Engineer: How does a small helical binder grip a surface where oily side chains are mixed with charges and polar groups? It has to cover the oily parts without stranding anything that needs water or a partner. Our target is an HTH gntR-type domain-containing protein, and the binder is a 65-residue minibinder.

Target sequence: MLIEIDFNSDEAIYIQLRNQIILGIATSMFQEGDSLPSVRQLAETIGVNMHTVNKAYAVLKQEGFISLDKRRGAVICVDIDKIKALEEMREQLRLVLAKGCCKNITREEVHVLVDDIFDTYSVILRKADTERFY

Starting binder sequence: SREEAKLDARIYLLLVIKTMILINEVKAALAEAGGKSPRLKRRLRFLKRKYKEFKRKWKEAQAAM

Structure prediction before any mutation:
Amino acid sequence: MLIEIDFNSDEAIYIQLRNQIILGIATSMFQEGDSLPSVRQLAETIGVNMHTVNKAYAVLKQEGFISLDKRRGAVICVDIDKIKALEEMREQLRLVLAKGCCKNITREEVHVLVDDIFDTYSVILRKADTERFY
Amino acid sequence: SREEAKLDARIYLLLVIKTMILINEVKAALAEAGGKSPRLKRRLRFLKRKYKEFKRKWKEAQAAM
């Protein structure tokens, strides 16, 4: 999953923005209860229209990563039912692994990929910590 | 390298968004204090400086991708 804003990418900008916010949560840079910037603030800062940010926030709400509150705006709200989250993950993995099997990707190769992904989260957190601003 | 630039673009965009979150929190806290907290004013100035720094680094990383 690519998690940066790339205006030359084939992937829609709102998907890239959604993925970036999810990365911030996964790495603990964004925490439960954080109020994300307003749609206008974020759109101005990154140079996209407000519709793109609205769409990213709407998808994040639908996926259970934020709540939209009239007073507080978009708030990180990851109240995870772990059993339900594992069931959803199993369904996604079923399709991904089936495609992998069709391409002769072995169990061991899958385990290496999983480890690499988690290692990337650690790299991001360590590099962000070198900025030491909070 | 191009791979380093992609990683930097991820990191600095996250840091830009985080500083925006923190700036809004400090502005709200200043409003509750009637604008009278030198400590919160210093923190706001610091966060605004970091916001500008991280936004610049984000733009540089994007250009290098």
């Amino acid at each position: 999953m690519l998690i940066e804003i790339d205006f030359n990418s084939d992937e829609a900008i709102y998907i890239q923005l959604r993925n970036q916010i999810i990365l911030g949560i996964a790495t603990s840079m964004f925490q439960e209860g954080d109020s994300l910037p307003s749609v206008r603030q974020l759109a101005e800062t990154i140079g996209v229209n407000m519709h793109t940010v609205n769409k990213a926030y709407a998808v994040l709400k639908q996926e259970g990563f934020i709540s939209l509150d009239k007073r507080r705006g978009a708030v990180i709200c990851v109240d995870i039912d772990k059993i339900k989250a594992l069931e959803e993950m199993r369904e996604q993995l079923r399709l991904v692994l089936a495609k992998g099997c069709c391409k002769n990707i072995t169990r061991e190769e899958v385990h290496v990929l999983v480890d690499d992904i988690f290692d990337t989260y650690s790299v991001i957190l360590r590099k962000a910590d070198t900025e030491r601003f909070y | 390298s191009r791979e380093e630039a992609k990683l930097d673009a991820r990191i600095y965009l996250l840091l830009v968004i985080k500083t925006m979150i923190l700036i809004n929190e400090v502005k709200a806290a200043l409003a509750e204090a009637g604008g009278k907290s030198p400590r919160l004013k210093r923190r706001l100035r610091f966060l605004k400086r970091k916001y500008k720094e991280f936004k610049r680094k984000w733009k540089e990383a994007q250009a290098a991708m």

Analyst: Every structure and binding outcome here is computed, and none is measured. The binder's first helix lies across the target's Q20, M29, F30 and L42, while its second meets the target's T45, I46, E131 and F133. All edits are to the binder. Each step is compared with the reference, the best design so far, initially the starting sequence.

Engineer: Take L7D+V16S+E53D. In the first helix, L7 grazes target V123, I124 and K127, and V16 grazes target T45. In the second, E53 sits near the like-charged target E131. Stronger binder, weaker binder or no change?

Analyst: Weaker, as predicted. None of the new residues keeps a steady contact, and binder K18 loses its salt bridge to target D34. Making marginal oily contacts polar may cost more than easing the repulsion returns.

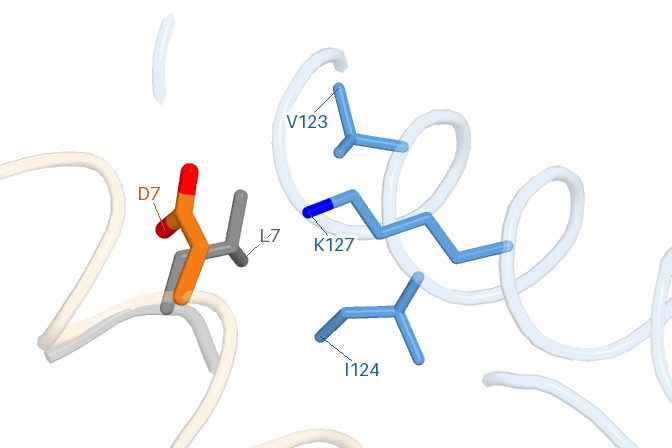
L7D beside target V123, I124 and K127, with the old side chain gray, the new one orange and target residues blue. In every panel, a dashed line is a polar contact in that particular model; only those that persist from model to model count as bonds in the text.

Engineer: In A9Y+I21Y, A9 has no steady partner, while I21 rests against target F30, D34, S35 and L36. Does this weaken or strengthen binding?

Analyst: It greatly weakens predicted binding, leaving no reliable pose from which to read contacts. Tyrosine may fit poorly in the isoleucine's niche, though A9Y could contribute.

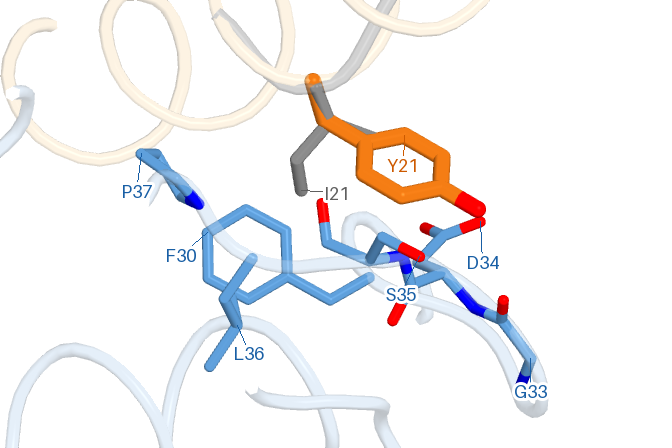
I21Y overlaid on the reference pose, near target F30, D34, S35 and L36.

Engineer: L13 leans on target Q20, and F54 on target E131 and F133. Where does L13H+F54Y land relative to the reference?

Analyst: Far below it in the predictions, with no trustworthy placement. Both edits add polar groups to nonpolar contacts, and burying those may be costly.

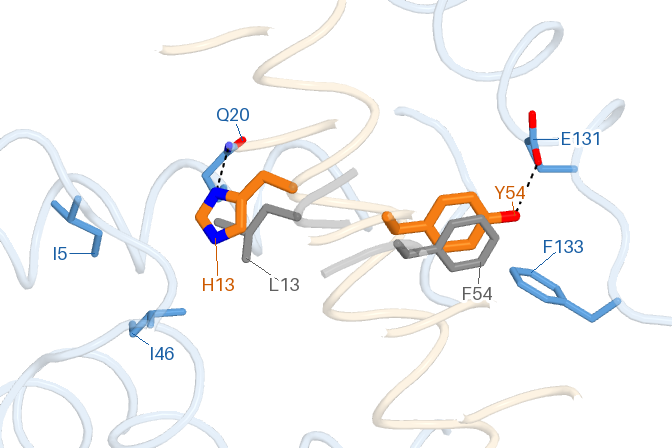
L13H and F54Y with target I5, Q20, I46, E131 and F133.

Engineer: L14 nestles among target Q20, L23, G24, M29 and F30. R43 has no lasting contact, and Q62 brushes target I5. How does L14F+R43I+Q62N rank against the reference?

Analyst: The reference is predicted to bind far more strongly, and the variant's position is uncertain. I suspect the closely surrounded position 14, where a rigid ring may not fit.

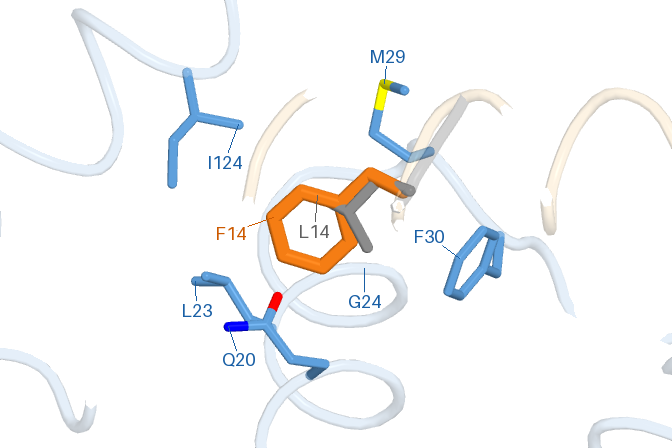
L14F among target Q20, L23, G24, M29 and F30.

Engineer: M20 spans target P37, Q41, L42 and T45, K57 forms a salt bridge with target E131, and W58 covers target I46. What is the impact of M20K+K57R+W58Q?

Analyst: Strongly negative, the prediction suggests, with no dependable pose. Arginine preserves the charge, so the likelier problem is replacing hydrophobic side chains with lysine and glutamine.

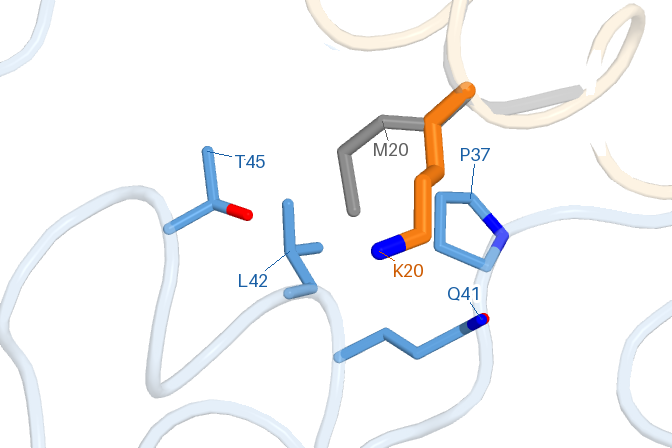
M20K overlaid on the reference pose, near target P37, Q41, L42 and T45.

Engineer: R10 makes a backbone hydrogen bond with target Q20, and I17 sits against target F30, P37 and L42. Is R10Y+I17W stronger, weaker or unchanged?

Analyst: A much weaker predicted binder, with no settled docking. Tryptophan is hydrophobic but may be too bulky for that hollow. The tyrosine's share is unknown.

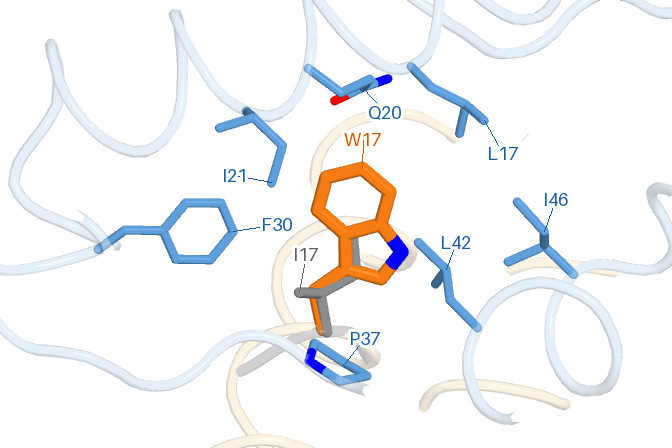
I17W among target I21, F30, P37 and L42.

Engineer: Consider L15P+K18L+K57R. L15 touches target M29, and K57 pairs with target E131. K18 lies along target M29, F30, F133 and Y134, bonding to M29's backbone and D34's charge. Does binding strengthen or weaken?

Analyst: Computed binding weakens sharply, and the pose becomes unreliable. Proline tends to break helices, and leucine cannot supply lysine's polar bonds. Either might suffice.

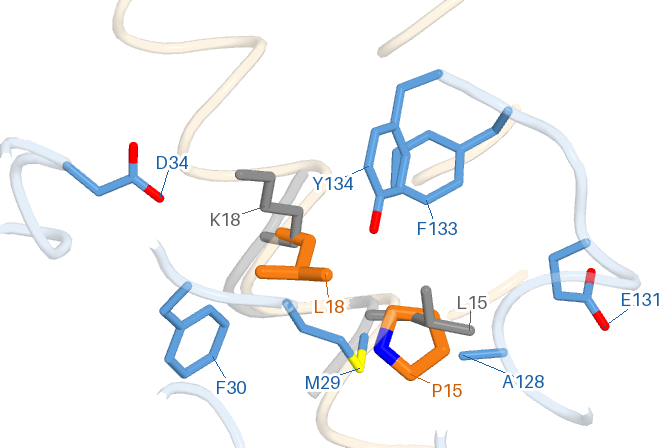
K18L and L15P overlaid on the reference pose, near target M29, F30, D34 and F133.

Engineer: I11 rests on target I124 and K127, and L13 on target Q20. Where does I11Y+L13T land?

Analyst: Below the reference in predicted binding. Y11 hydrogen-bonds to the backbone of target K127 and touches A128, but T13 hardly reaches target Q20. Lost coverage at 13 may outweigh the new bond.

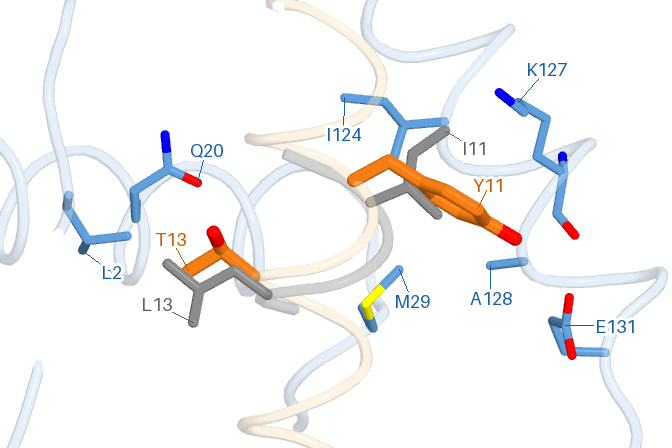
I11Y and L13T with target Q20, I124, K127 and A128.

Engineer: R10 has its backbone bond with target Q20, M20 covers the target's P37, Q41, L42 and T45, and N24 hydrogen-bonds to target Q41. Which binds more strongly, R10N+M20L+N24H or the reference?

Analyst: The reference, by a wide predicted margin, and the variant has no credible placement. Branched leucine may lack methionine's reach, and histidine may miss asparagine's bonding geometry.

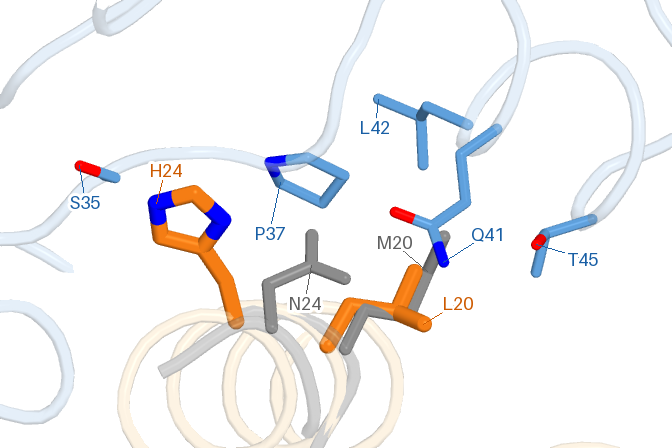
M20L and N24H near target P37, Q41, L42 and T45.

Engineer: V16 only skims target T45, and F54 contacts target E131 and F133. How would you describe the impact of V16K+F54Y?

Analyst: Negative, according to the prediction. K16 hydrogen-bonds to target T45's backbone and Y54 to target E131, but binder K18 slips off target F30 and binder M20 off target L42. The new bonds may not repay that packing. Since F54Y can keep a pose, L13H looks more suspect in the earlier pairing.

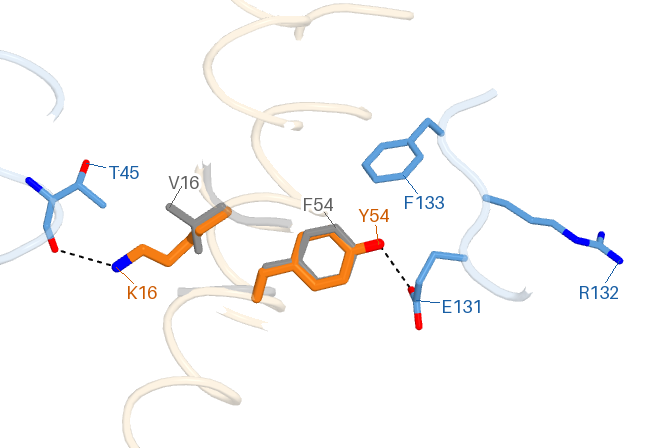
F54Y and V16K with target T45, E131, R132 and F133.

Engineer: A9 makes no regular contact, and L13 meets target Q20. Does A9K+L13K give a stronger binder, a weaker one or no change?

Analyst: A far weaker one, as modelled, with no clear pose. Lysine at 13 may put a charge where nonpolar contact is preferred.

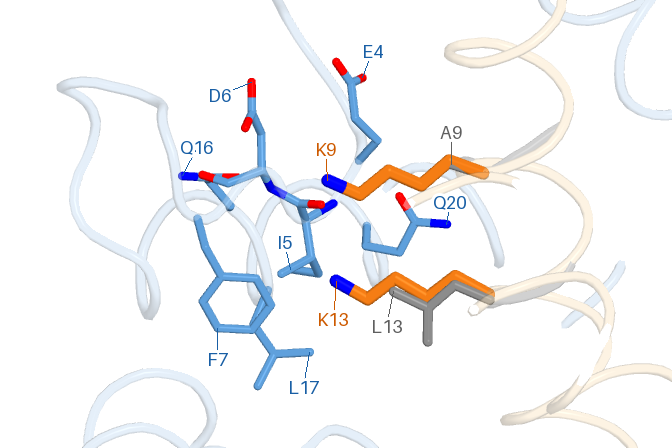
L13K and A9K overlaid on the reference pose, near target I5, L17 and Q20.

Engineer: Y12 hydrogen-bonds to target E131, L14 occupies the pocket by target L23, M29 and F30, and K55 lies on target T45. Does Y12N+L14R+K55L weaken or strengthen binding?

Analyst: It weakens predicted binding severely, and the docking is unresolved. Burying arginine in a largely oily pocket is a plausible cause, though the other edits also alter interface residues.

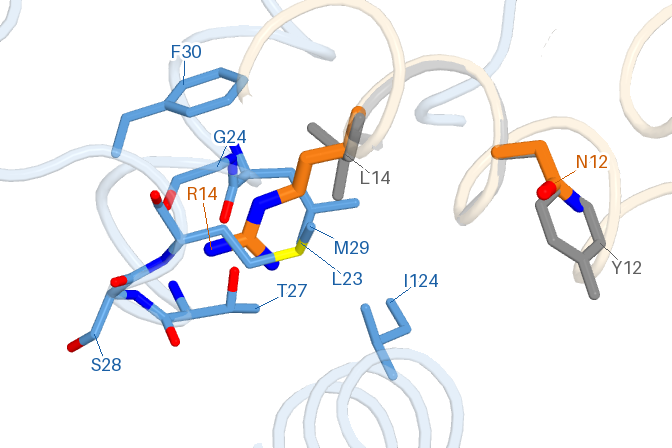
L14R and Y12N overlaid on the reference pose, near target L23, G24, M29 and F30.

Engineer: I11 contacts target I124 and K127, while I21 meets target F30 and the loop from D34 to L36. Where does I11T+I21S fall?

Analyst: Far below the reference, without a convincing predicted pose. Small hydroxyl-bearing side chains would probably leave both patches poorly covered.

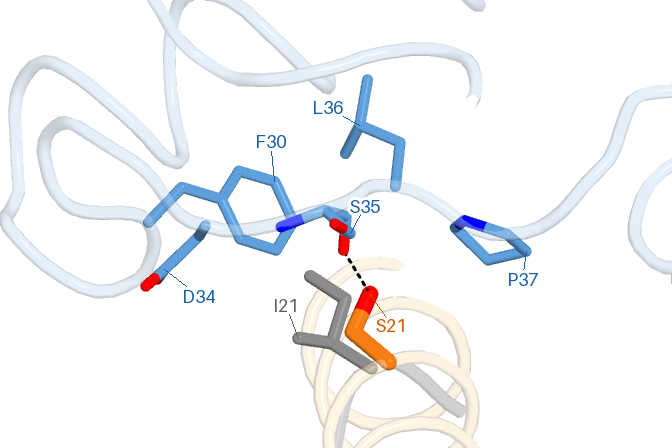
I21S beside target F30, D34, S35, L36 and P37.

Engineer: L14 and I17 share target F30, with L14 also reaching target L23 and M29, and I17 target P37 and L42. How does L14K+I17L rank?

Analyst: The reference is expected to bind much more strongly, and the variant cannot be placed with confidence. A buried charge at 14 again seems likely, so this says little about leucine at 17.

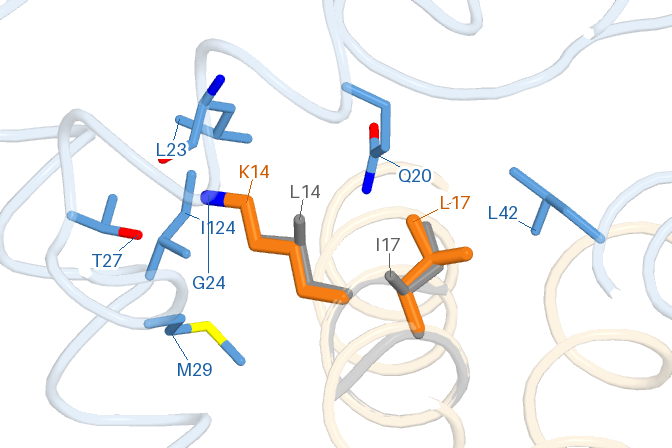
L14K and I17L overlaid on the reference pose, near target L23, G24, M29 and L42.

Engineer: R10E+I17M changes the residue with the backbone bond to target Q20 and the one against target F30, P37 and L42. What is the impact?

Analyst: Positive in the predictions, so this becomes the reference. E10 keeps the backbone bond and adds contact with target L23. M17 keeps target F30 and L42 and trades P37 for the target's I21. Flexible methionine may reach farther into the hollow, though neither edit is isolated.

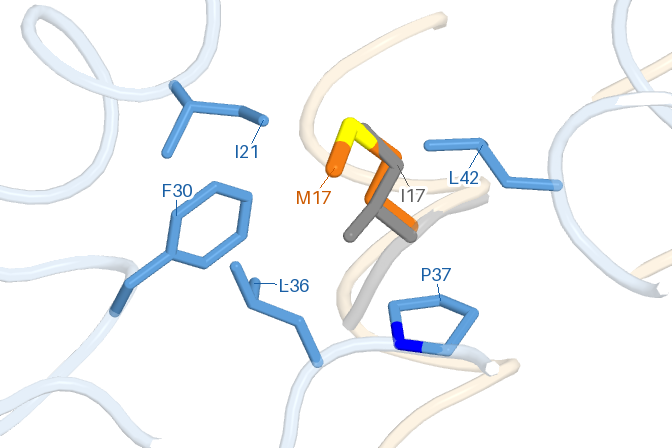
I17M among target I21, F30, L36, P37 and L42.

Engineer: K6 has no steady partner, L13 now touches target I5 and Q20, and L14 still sits by target L23, G24, M29 and F30. Is K6L+L13R+L14M stronger, weaker or unchanged?

Analyst: Much weaker by prediction, with no reliable arrangement. Arginine at 13 echoes the earlier lysine, which makes charge a suspect. Methionine at 14 can be neither blamed nor cleared.

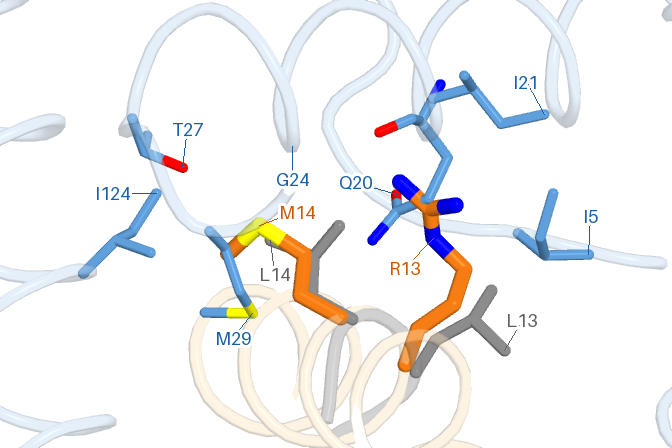
L14M and L13R overlaid on the reference pose, near target I5, Q20, G24 and M29.

Engineer: L13 contacts target I5 and Q20, and F46, in the second helix, contacts target F133. Does L13F+F46I weaken or strengthen binding?

Analyst: It strengthens predicted binding, and both edits join the reference. F13 covers target L17, Q20 and I46, while binder I46 meets target Y134. Binder M17 also picks up target P37, although binder E10 loses its backbone bond. A larger nonpolar group at 13 plausibly fills space that the polar replacements suited poorly, but F46I may share the credit.

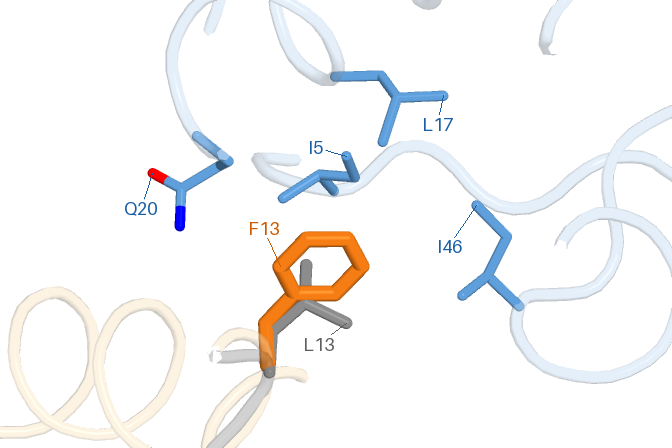
L13F with target I5, L17, Q20 and I46.

Engineer: M17 lies against target I21, F30, P37 and L42, and F54 against target E131 and F133. Where does M17F+F54R land?

Analyst: Below the reference, as computed. F17 keeps those partners and adds target L36, while R54 bonds to target E131's backbone but leaves F133. Binder L22 also loses target F133, and binder I21 loses target F30. The cost may come from uncovering F133 or from a rigid ring displacing its neighbors.

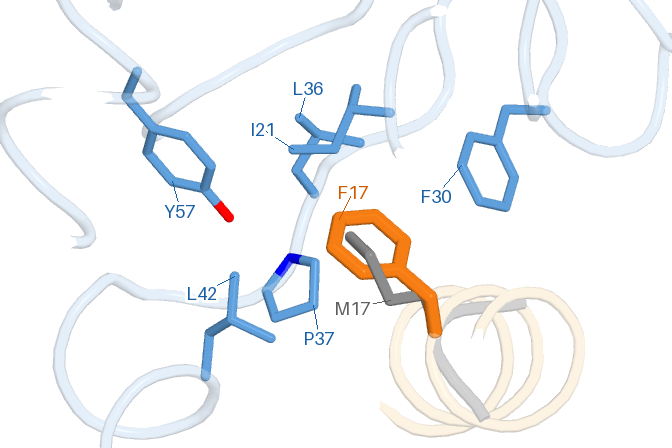
M17F among target I21, F30, L36, P37 and L42.

Engineer: T19 just grazes target F133, E53 sits close to target E131, and the terminal M65 brushes target D6, F7 and N8. Which binds more strongly, T19A+E53K+M65Q or the reference?

Analyst: The variant is predicted to be stronger, and its edits are kept. A19 settles against target F133, K53 forms a salt bridge with target E131, and Q65 has no steady contact. Turning repulsion into attraction probably helps, whereas the earlier aspartate kept the negative charge. Alanine may also allow a closer approach, though the contributions are not separated.

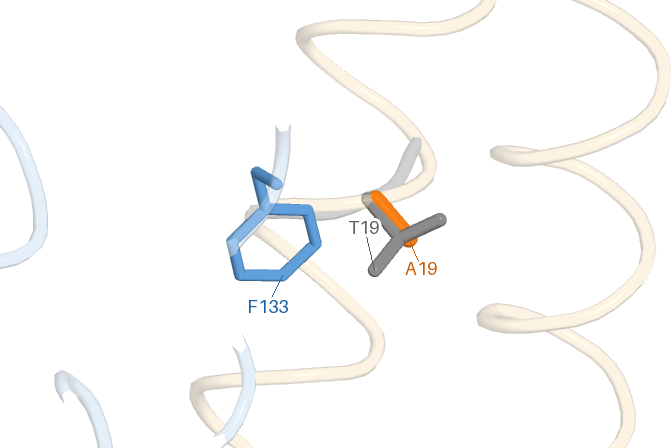
T19A beside target F133.

Engineer: Which design is best overall?

Analyst: That one, carrying R10E+L13F+I17M+T19A+F46I+E53K+M65Q. It is predicted to bind far better than the start, with a confidently modelled interface.

Its sequence is: SREEAKLDAEIYFLLVMKAMILINEVKAALAEAGGKSPRLKRRLRILKRKYKKFKRKWKEAQAAQ

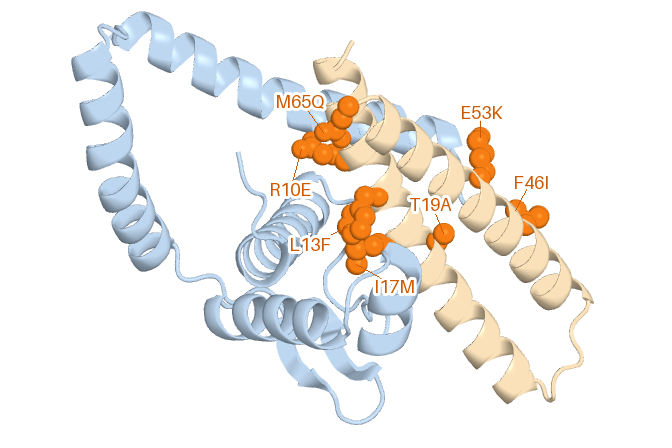
The whole final complex, with the target pale blue, the binder pale orange and side chains that differ from the start as orange spheres.

Engineer: What does this target want from a binder?

Analyst: The predictions favor a hydrophobic face on the first helix: phenylalanine at 13 over target L17 and I46, leucine at 14 by target L23 and M29, flexible methionines at 17 and 20 around target P37 and L42, and isoleucines at 11 and 21 against target I124 and F30, respectively. Binder L15, A19, L22 and F54 surround target F133, while binder W58 covers target I46.

Around that face, they favor matched polar partners: binder K18 with target D34 and M29's backbone, binder N24 with target Q41, binder Y51 with target T45, and binder K53 with target E131.

They disfavor polar or charged groups at 13, 14, 20 and 21, added rings at 14, 17 and 21, proline within the helix, and hydrogen bonds gained at the expense of packing. Because the edits came in groups, each single-position preference remains an inference.